# Editing a Nanobody Against an N-terminal Clustered Mitochondria Protein Domain

The target is the Clustered mitochondria protein N-terminal domain-containing protein from Mesangiospermae, possibly a single domain of it.

Target sequence: MAPKSGKGKTNKAKAEKKKKEEKAVAPSLVDIIVVTPFDSQVVLKGISTDKILDVRKLLAVKVETCHFTNYSLSHEVKGQRLNDRVEVVTLKPCLLRMVEGR

Starting nanobody, the first template, numbered like the target sequentially along the chain shown: QVQLVESGGGLVQAGGSLRLSCAASGFSIYTSVMYWYRQAPGKEREWVAAIIAKLGYIEYADSVKGRFTISRDNAKNTVYLQMNSLKPEDTAVYYCYVRKGREYWGQGTQVTVSA

This is the structural model for those sequences.
């Protein structure tokens, strides 16, 4: 069976099966550290499939951060602004900064 | 006055070890995000490690993970970077950094790793 030849680049059927198998991995817990505009830190309990949009939702319901309504999120060590579609698992470290203003 | 003073740099052979210290004053390291950065000749400053002692949070750049260990002594208000299995590409000026309203950098300590 050619589809089972190790890591080979195979037909579309094997590529689709490999894609499904990779997606079957259960999400894991992720600690997301956010530095507020006052240089304090909050810890968000997220999952590995969370995106920056989900981080905004978590910040909106925490007492420490729910009053911030006009901010962007940046990757602390790289300084880059993060659009809402970025997956948090790709951020190393998962350490974010709230920057007032969009 | 926030101040950061690094020490412990020097010349070491590849495969060797050094321990850097960052003595902080004017604020508590316990509640702060404390960082190590480094800058090699002709290169941009790059992040190495971070610690938030209050949260038990520690992270490393991929290039040093498994070889470097960040730690602290809260009573001395001092952060450490234990550097093991040093490589020539670790040669750089190492800086301690904190943000408390604005950015504060130490003066840096030179680490030179000979082949």
């Amino acid at each position: 069976m050619a589809p089972k030849s190790g890591k080979g680049k195979t037909n579309k059927a094997k590529a689709e099966k490999k894609k499904k198998e990779e997606k079957a991995v259960a999400p894991s817990l992720v600690d997301i550290i956010v530095v507020t505009p006052f240089d304090s830190q909050v810890v968000l309990k997220g999952i590995s499939t969370d995106k920056i949009l989900d981080v905004r939702k978590l910040l909106a319901v925490k007492v420490e951060t729910c009053h911030f309504t006009n901010y962007s999120l940046s990757h602390e060590v790289k300084g880059q602004r993060l659009n809402d579609r970025v997956e948090v698992v790709t951020l190393k470290p998962c350490l974010l900064r709230m920057v007032e203003g969009r | 006055q926030v101040q950061l003073v690094e020490s412990g740099g020097g010349l070491v052979q590849a495969g060797g070890s050094l321990r850097l210290s960052c003595a902080a004053s004017g604020f508590s390291i316990y509640t702060s995000v404390m960082y190590w950065y480094r800058q090699a000749p002709g290169k941009e400053r790059e992040w190495v490690a971070a610690i938030i002692a209050k949260l038990g949070y520690i992270e490393y750049a991929d290039s040093v993970k498994g070889r470097f260990t960040i730690s602290r002594d809260n009573a001395k208000n001092t952060v450490y970077l234990q550097m093991n299995s040093l490589k020539p590409e670790d040669t750089a000026v190492y800086y301690c950094y904190v943000r408390k309203g604005r950015e504060y950098w130490g003066q840096g300590t030179q680490v030179t790793v000979s082949a």

Every structure and every outcome below is computed by a structure prediction model, and none has been checked by experiment.

1. With T31Y and R99H applied, binding to the target is presumably enhanced, and the edited design becomes the template. Position 31 lies in CDR1, the first binding loop, and position 99 in CDR3, the third. T31 makes a hydrogen bond to the target's Q41 through its backbone, and Y31 keeps it. R99 sits close to the target's R97, two positive charges side by side. H99 instead hydrogen-bonds to the target's D39 and R97 and rests against R97. Relief of that repulsion may explain the gain, but the two edits arrive together, so neither can be credited alone.

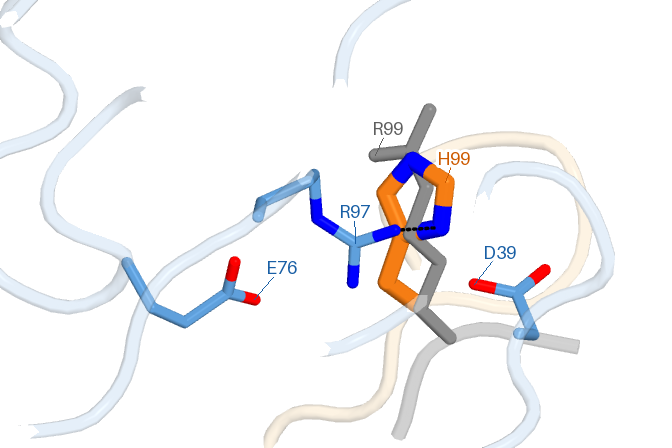
Close-up of R99H, with the old side chain in gray, the new one in orange and the target's D39, E76 and R97 in blue. Each close-up shows one of several predicted models, with close polar atoms joined by dashes; the discussion ignores those that don't recur across predictions.

2. A change is made to the binder: Y97D, in CDR3. The predicted outcome for binding is a decline, and the template stays as it was. Neither Y97 nor D97 has a steady contact with the target, so the loss doesn't come from a direct partner. What changes is the pose, which shifts, and H99 loses its hydrogen bond to the target's D39. Perhaps the large aromatic ring of Y97 helps hold the binder's own loop in shape, a job that a small, charged aspartate would do poorly.

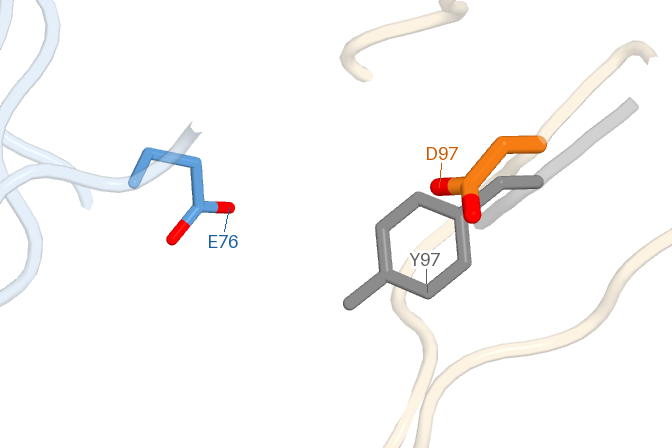
Close-up of Y97D, with the target's E76 drawn.

3. The way I see it, V33R is a heavy loss for predicted binding, and the edit is dropped. V33 is a CDR1 residue whose small, greasy side chain lies against the target's Q41. With arginine there, the model no longer settles on a trustworthy placement of the binder, so no new contacts can be read. A likely reason is that a long, charged side chain is hard to fit where a compact one sat.

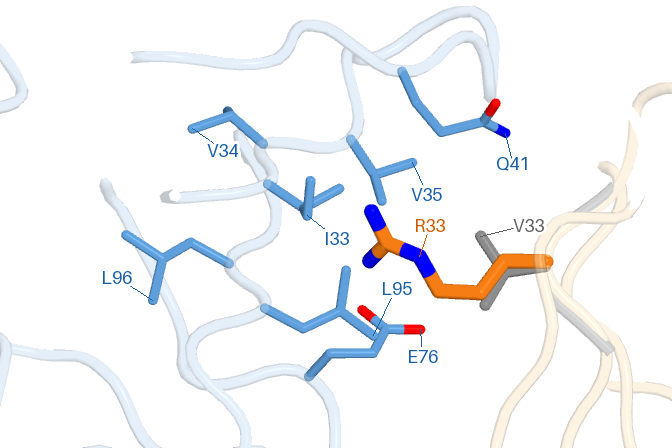
Close-up of V33R laid onto the earlier design's pose, with target residues including I33, V35, Q41, E76 and L95.

4. With K100F applied, binding to the target is presumably maintained, with no clear difference either way, and the template is kept. K100 is in CDR3, where it only grazes the target's D39. F100 touches the same residue just as lightly. Lysine and aspartate carry opposite charges, so one might expect the swap to cost something. The prediction suggests that this lysine is too loosely engaged for its charge to matter much.

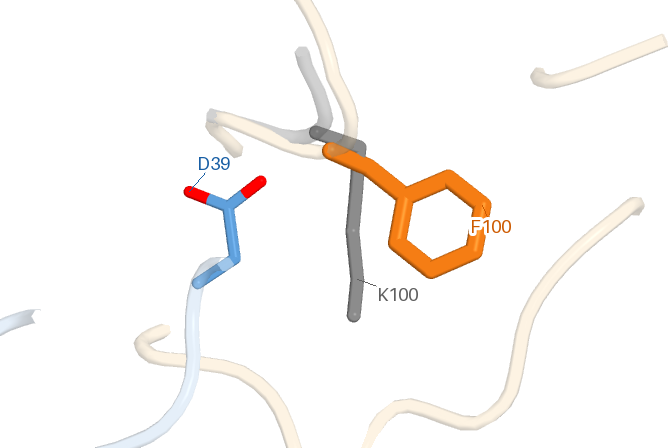
Close-up of K100F beside the target's D39.

5. A change is made to the binder: I52V, in CDR2, the second binding loop. The predicted outcome for binding is a decline, and I52 stays in the template. Both side chains lie against the target's Q41, but the neighbors rearrange. W47 gains contact with the target's K92, and Y57 with L95. L55 trades V43 for Q41, and Y35 no longer rests on E76. Valine is smaller than isoleucine by one carbon, and the lost bulk may be what unsettles the surrounding contacts; the new ones evidently don't compensate in the prediction.

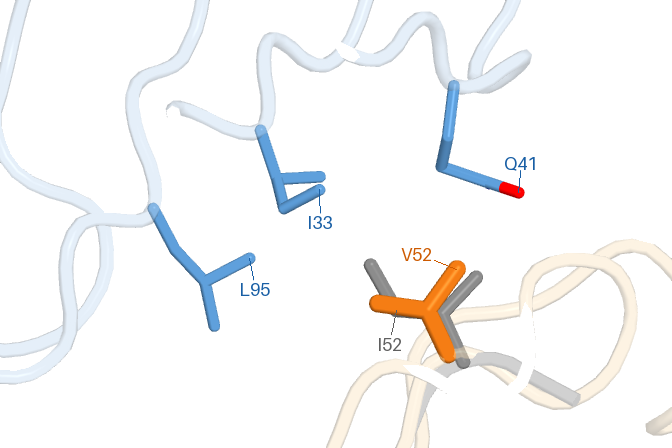
Close-up of I52V, with the old binder laid onto the new pose and the target's I33, Q41 and L95 drawn.

6. The way I see it, the pair Y31T and H99E is a heavy loss for predicted binding, and neither edit is carried forward. At position 31, in CDR1, the backbone hydrogen bond to the target's Q41 survives. At position 99, in CDR3, histidine's hydrogen bonds to D39 and R97 give way to a glutamate that forms a salt bridge with R97 but also sits near E76, another negative charge. Elsewhere, G101 loses its backbone hydrogen bond to D39, L55 gains contact with I33, and the binder's K65 comes close to the target's K92, like charge facing like. Repulsion between acids may outweigh the salt bridge, though with two edits made at once the blame can't yet be assigned.

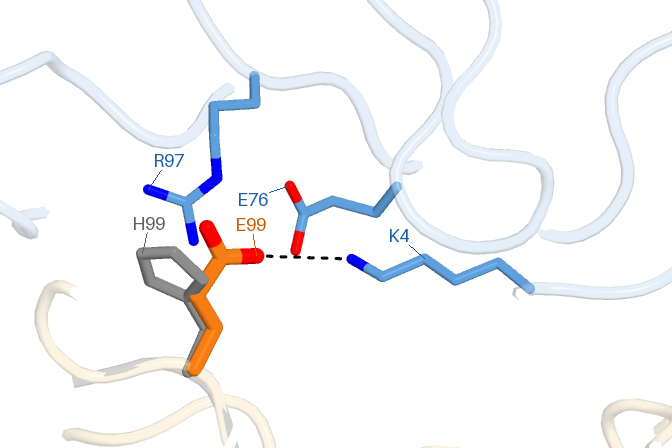
Close-up of H99E from the paired design, with the old binder laid onto the new pose and the target's K4, E76 and R97 drawn.

7. With Y57R applied, binding to the target is presumably reduced, and by a wide margin, so the template keeps Y57. This CDR2 residue lays its aromatic ring against the target's I33. Once it becomes arginine, the model can't place the binder with confidence, and no replacement contact can be described. Arginine's charge is probably a poor match for a greasy partner such as isoleucine.

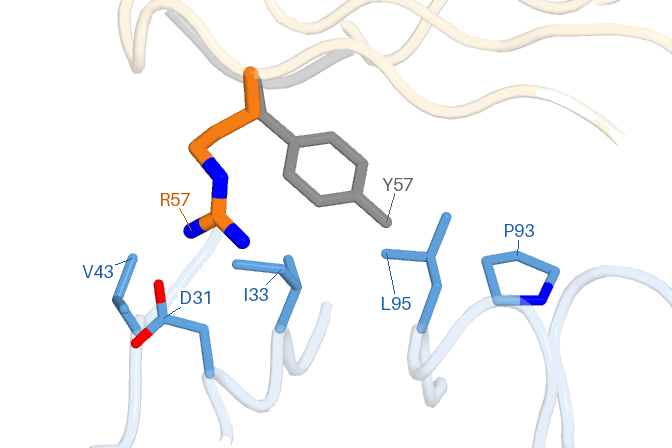
Close-up of Y57R laid onto the earlier design's pose, with the target's D31, I33, V43, P93 and L95 drawn.

8. A change is made to the binder: L55P in CDR2 together with G101F in CDR3. The predicted outcome for binding is a steep decline, and both edits are discarded. In the template, L55 rests on the target's V43, while G101 gives a backbone hydrogen bond to D39. Neither contact can be traced in the edited design, because its predicted placement is unreliable. Proline stiffens a backbone and phenylalanine adds bulk where glycine had none, so either could be disruptive, and this design can't separate them.

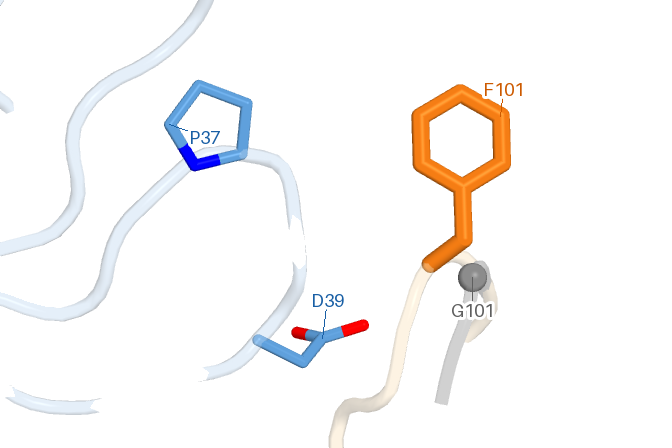
Close-up of G101F laid onto the earlier design's pose, with the target's P37 and D39 drawn.

9. The way I see it, S32H is a heavy loss for predicted binding, and S32 stays. This CDR1 serine makes only slight contact with the target's Q41. H32 reaches D39 as well, but again only lightly. Meanwhile L55 loses its packing against V43, and I52 picks up I33. The larger ring may crowd the loop without earning a firm contact of its own.

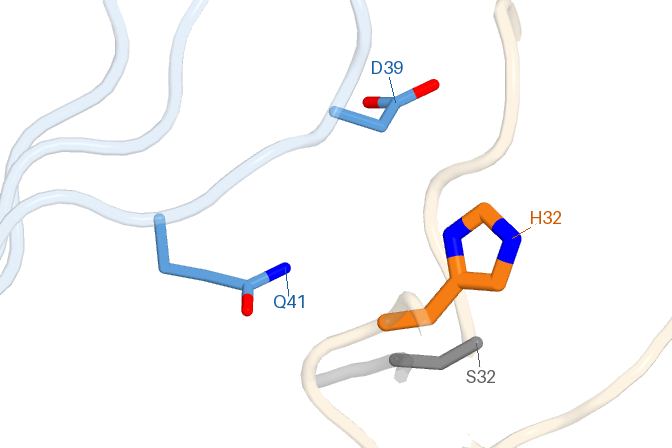
Close-up of S32H, with the target's D39 and Q41 drawn.

10. With G101K applied, binding to the target is presumably reduced, and the template is unchanged. G101, in CDR3, hydrogen-bonds to the target's D39 through its backbone. K101 merely brushes against D39, despite carrying the opposite charge. The likely lesson is that the backbone bond is worth more here than a nearby positive charge that forms no firm contact.

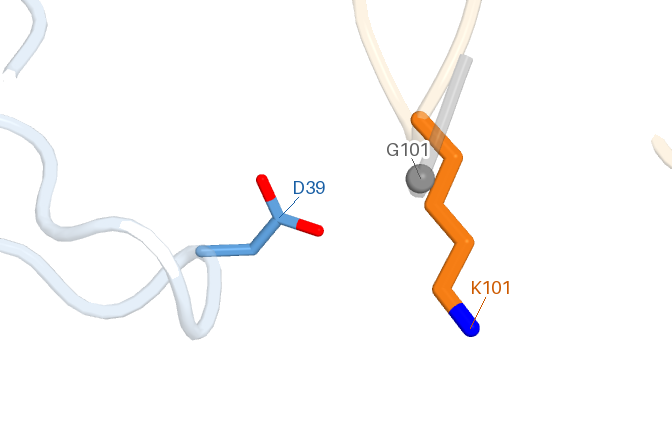
Close-up of G101K beside the target's D39.

11. A change is made to the binder: Y31E, in CDR1. The predicted outcome for binding is an improvement, and E31 enters the template. The contacts don't explain why: the backbone hydrogen bond to the target's Q41 is there before and after, and the new side chain has no target partner. Its benefit, if real, must come from something the contact list doesn't capture.

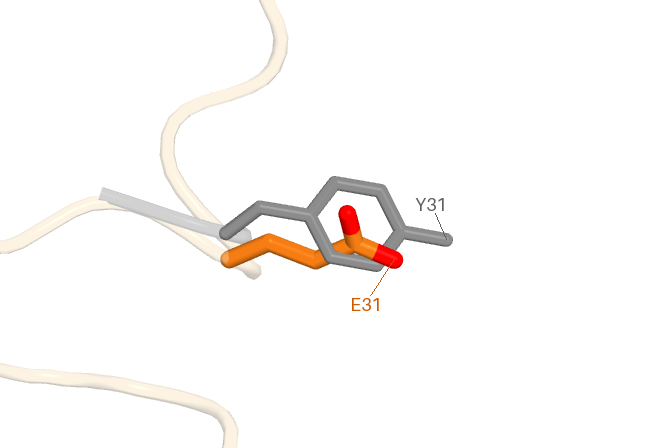
Close-up of Y31E, where no target residue lies close enough to be drawn.

12. The way I see it, the pair I52T in CDR2 and G101S in CDR3 is a heavy loss for predicted binding, and the template keeps both original residues. I52 rests on the target's Q41, and G101 supplies the backbone hydrogen bond to D39. With both replaced, the model gives no dependable placement, so the fate of either contact is unknown. Threonine is more polar than isoleucine and serine is larger than glycine; either change might contribute, and nothing here tells them apart.

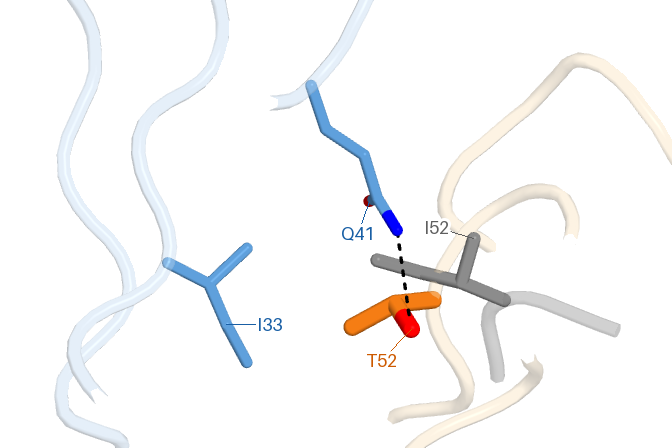
Close-up of I52T, with the target's I33 and Q41 drawn.

13. With Y57W applied, binding to the target is presumably enhanced, and W57 joins the template. The CDR2 tyrosine touches the target's I33 alone. Tryptophan keeps that contact and adds P93 and L95. Its broader aromatic surface probably suits this greasy patch, covering more of it at once.

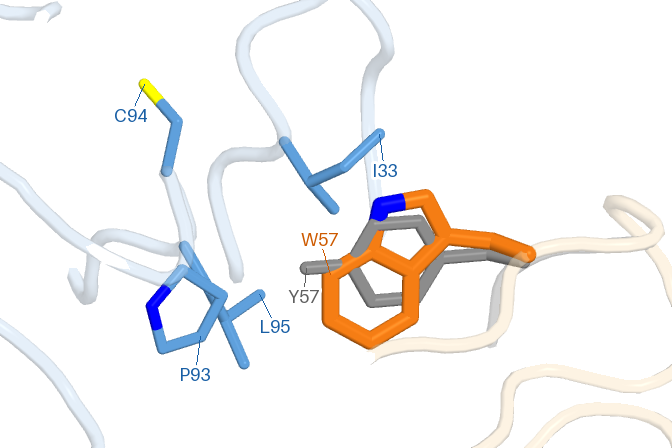
Close-up of Y57W, with the target's I33, P93, C94 and L95 drawn.

14. A change is made to the binder: H99E, in CDR3, this time alone. The predicted outcome for binding is a steep decline, and H99 stays. In the current template, H99 hydrogen-bonds to the target's D39 and R97 and rests on both. E99 keeps R97, through packing and a salt bridge, but gives up D39 and comes near the like-charged E76. The edit is therefore damaging by itself in the prediction, and the likeliest reason is that an acid is poorly placed among the target's own acids.

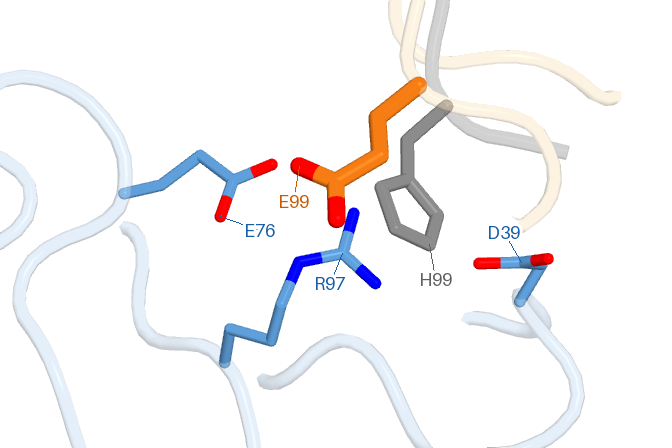
Close-up of H99E as a single edit, with the target's D39, E76 and R97 drawn.

15. The way I see it, the pair Y97L and H99N, both in CDR3, is a loss for predicted binding, and the template stands. Position 97 has no steady target contact with either residue. At position 99, the firm hold on the target's D39 and R97 becomes a light touch on D39, E76 and R97. Y35 also loses its packing against V77. Asparagine is polar but smaller than histidine, which may leave it short of its partners, though Y97L could share the blame.

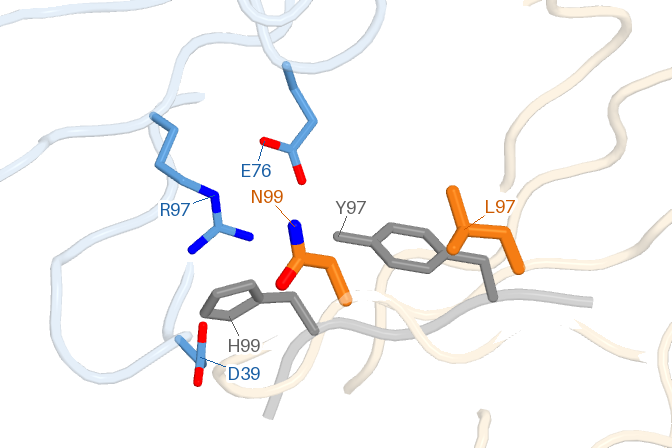
Close-up of Y97L and H99N, with the target's D39, E76 and R97 drawn.

16. With V33S applied, binding to the target is presumably maintained, roughly level with the template, which is retained. V33, in CDR1, packs against the target's Q41, whereas S33 hydrogen-bonds to it. Elsewhere, Y37's side chain gains a hydrogen bond to the backbone of V77, and L55 gains contact with I33. Exchanging a greasy contact for a polar one with the same glutamine seems to come out even.

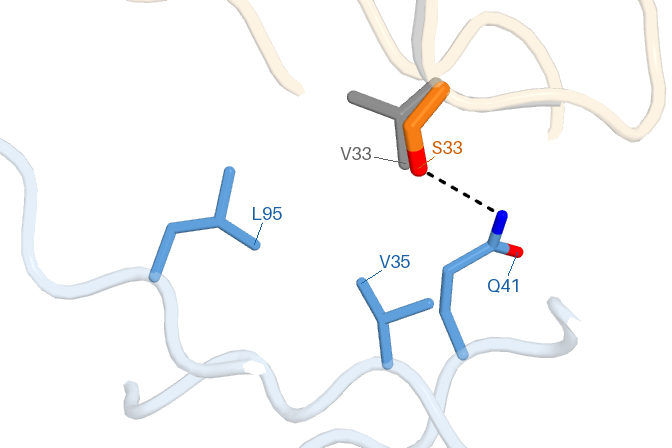
Close-up of V33S, with the target's V35, Q41 and L95 drawn.

17. A change is made to the binder: S32T, in CDR1. The predicted outcome for binding is no real change, and S32 is kept. Serine and threonine both make the same slight contact with the target's Q41. They differ by one methyl group and share a hydroxyl, so a small difference is what one would expect.

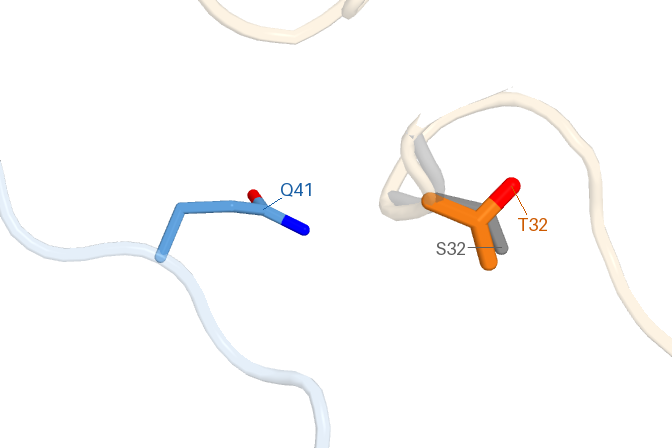
Close-up of S32T beside the target's Q41.

The best design overall is the one formed by Y57W. Relative to the start it carries T31E, Y57W and R99H; it is predicted to bind far better, and its modelled interface is confident.

Final sequence: QVQLVESGGGLVQAGGSLRLSCAASGFSIYESVMYWYRQAPGKEREWVAAIIAKLGWIEYADSVKGRFTISRDNAKNTVYLQMNSLKPEDTAVYYCYVHKGREYWGQGTQVTVSA

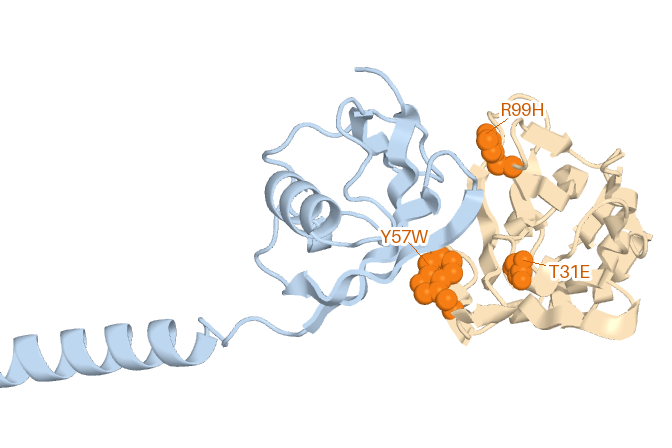
The whole final complex, with the target in pale blue, the binder in pale orange and the side chains that differ from the start as orange spheres.

What does this target want from a binder? The predictions favor a broad aromatic at position 57, set against the target's greasy I33, P93 and L95: tryptophan is preferred to tyrosine, and arginine fares very badly. At position 99 they favor histidine, which engages both D39 and R97. Glutamate there is strongly disfavored even though it pairs with R97, and asparagine looks weak, though it was tried only alongside Y97L.

Position 101 is best left as glycine, whose backbone bonds to D39. Lysine alone is worse there, while phenylalanine and serine appeared only in failing pairs. At position 52, isoleucine is favored over the slightly smaller valine; threonine was tried only in a pair.

In CDR1, position 33 accepts a small side chain, greasy or polar, but not arginine. Position 32 tolerates serine or threonine but not histidine. Glutamate is favored over tyrosine at position 31, for reasons the contacts don't show, while the backbone bond to Q41 persists with every residue tried. Y97 is worth keeping despite having no steady target contact, since aspartate there is predicted to hurt. Position 100 appears indifferent to lysine or phenylalanine.

Y35, W47 and E59 also line the modelled interface, touching E76, V77, P93 and L95 between them, but they were never varied, so their preferences remain open. Above all, the predictions warn against judging an edit by one attractive contact: a salt bridge or an extra touch can arrive together with a larger loss nearby.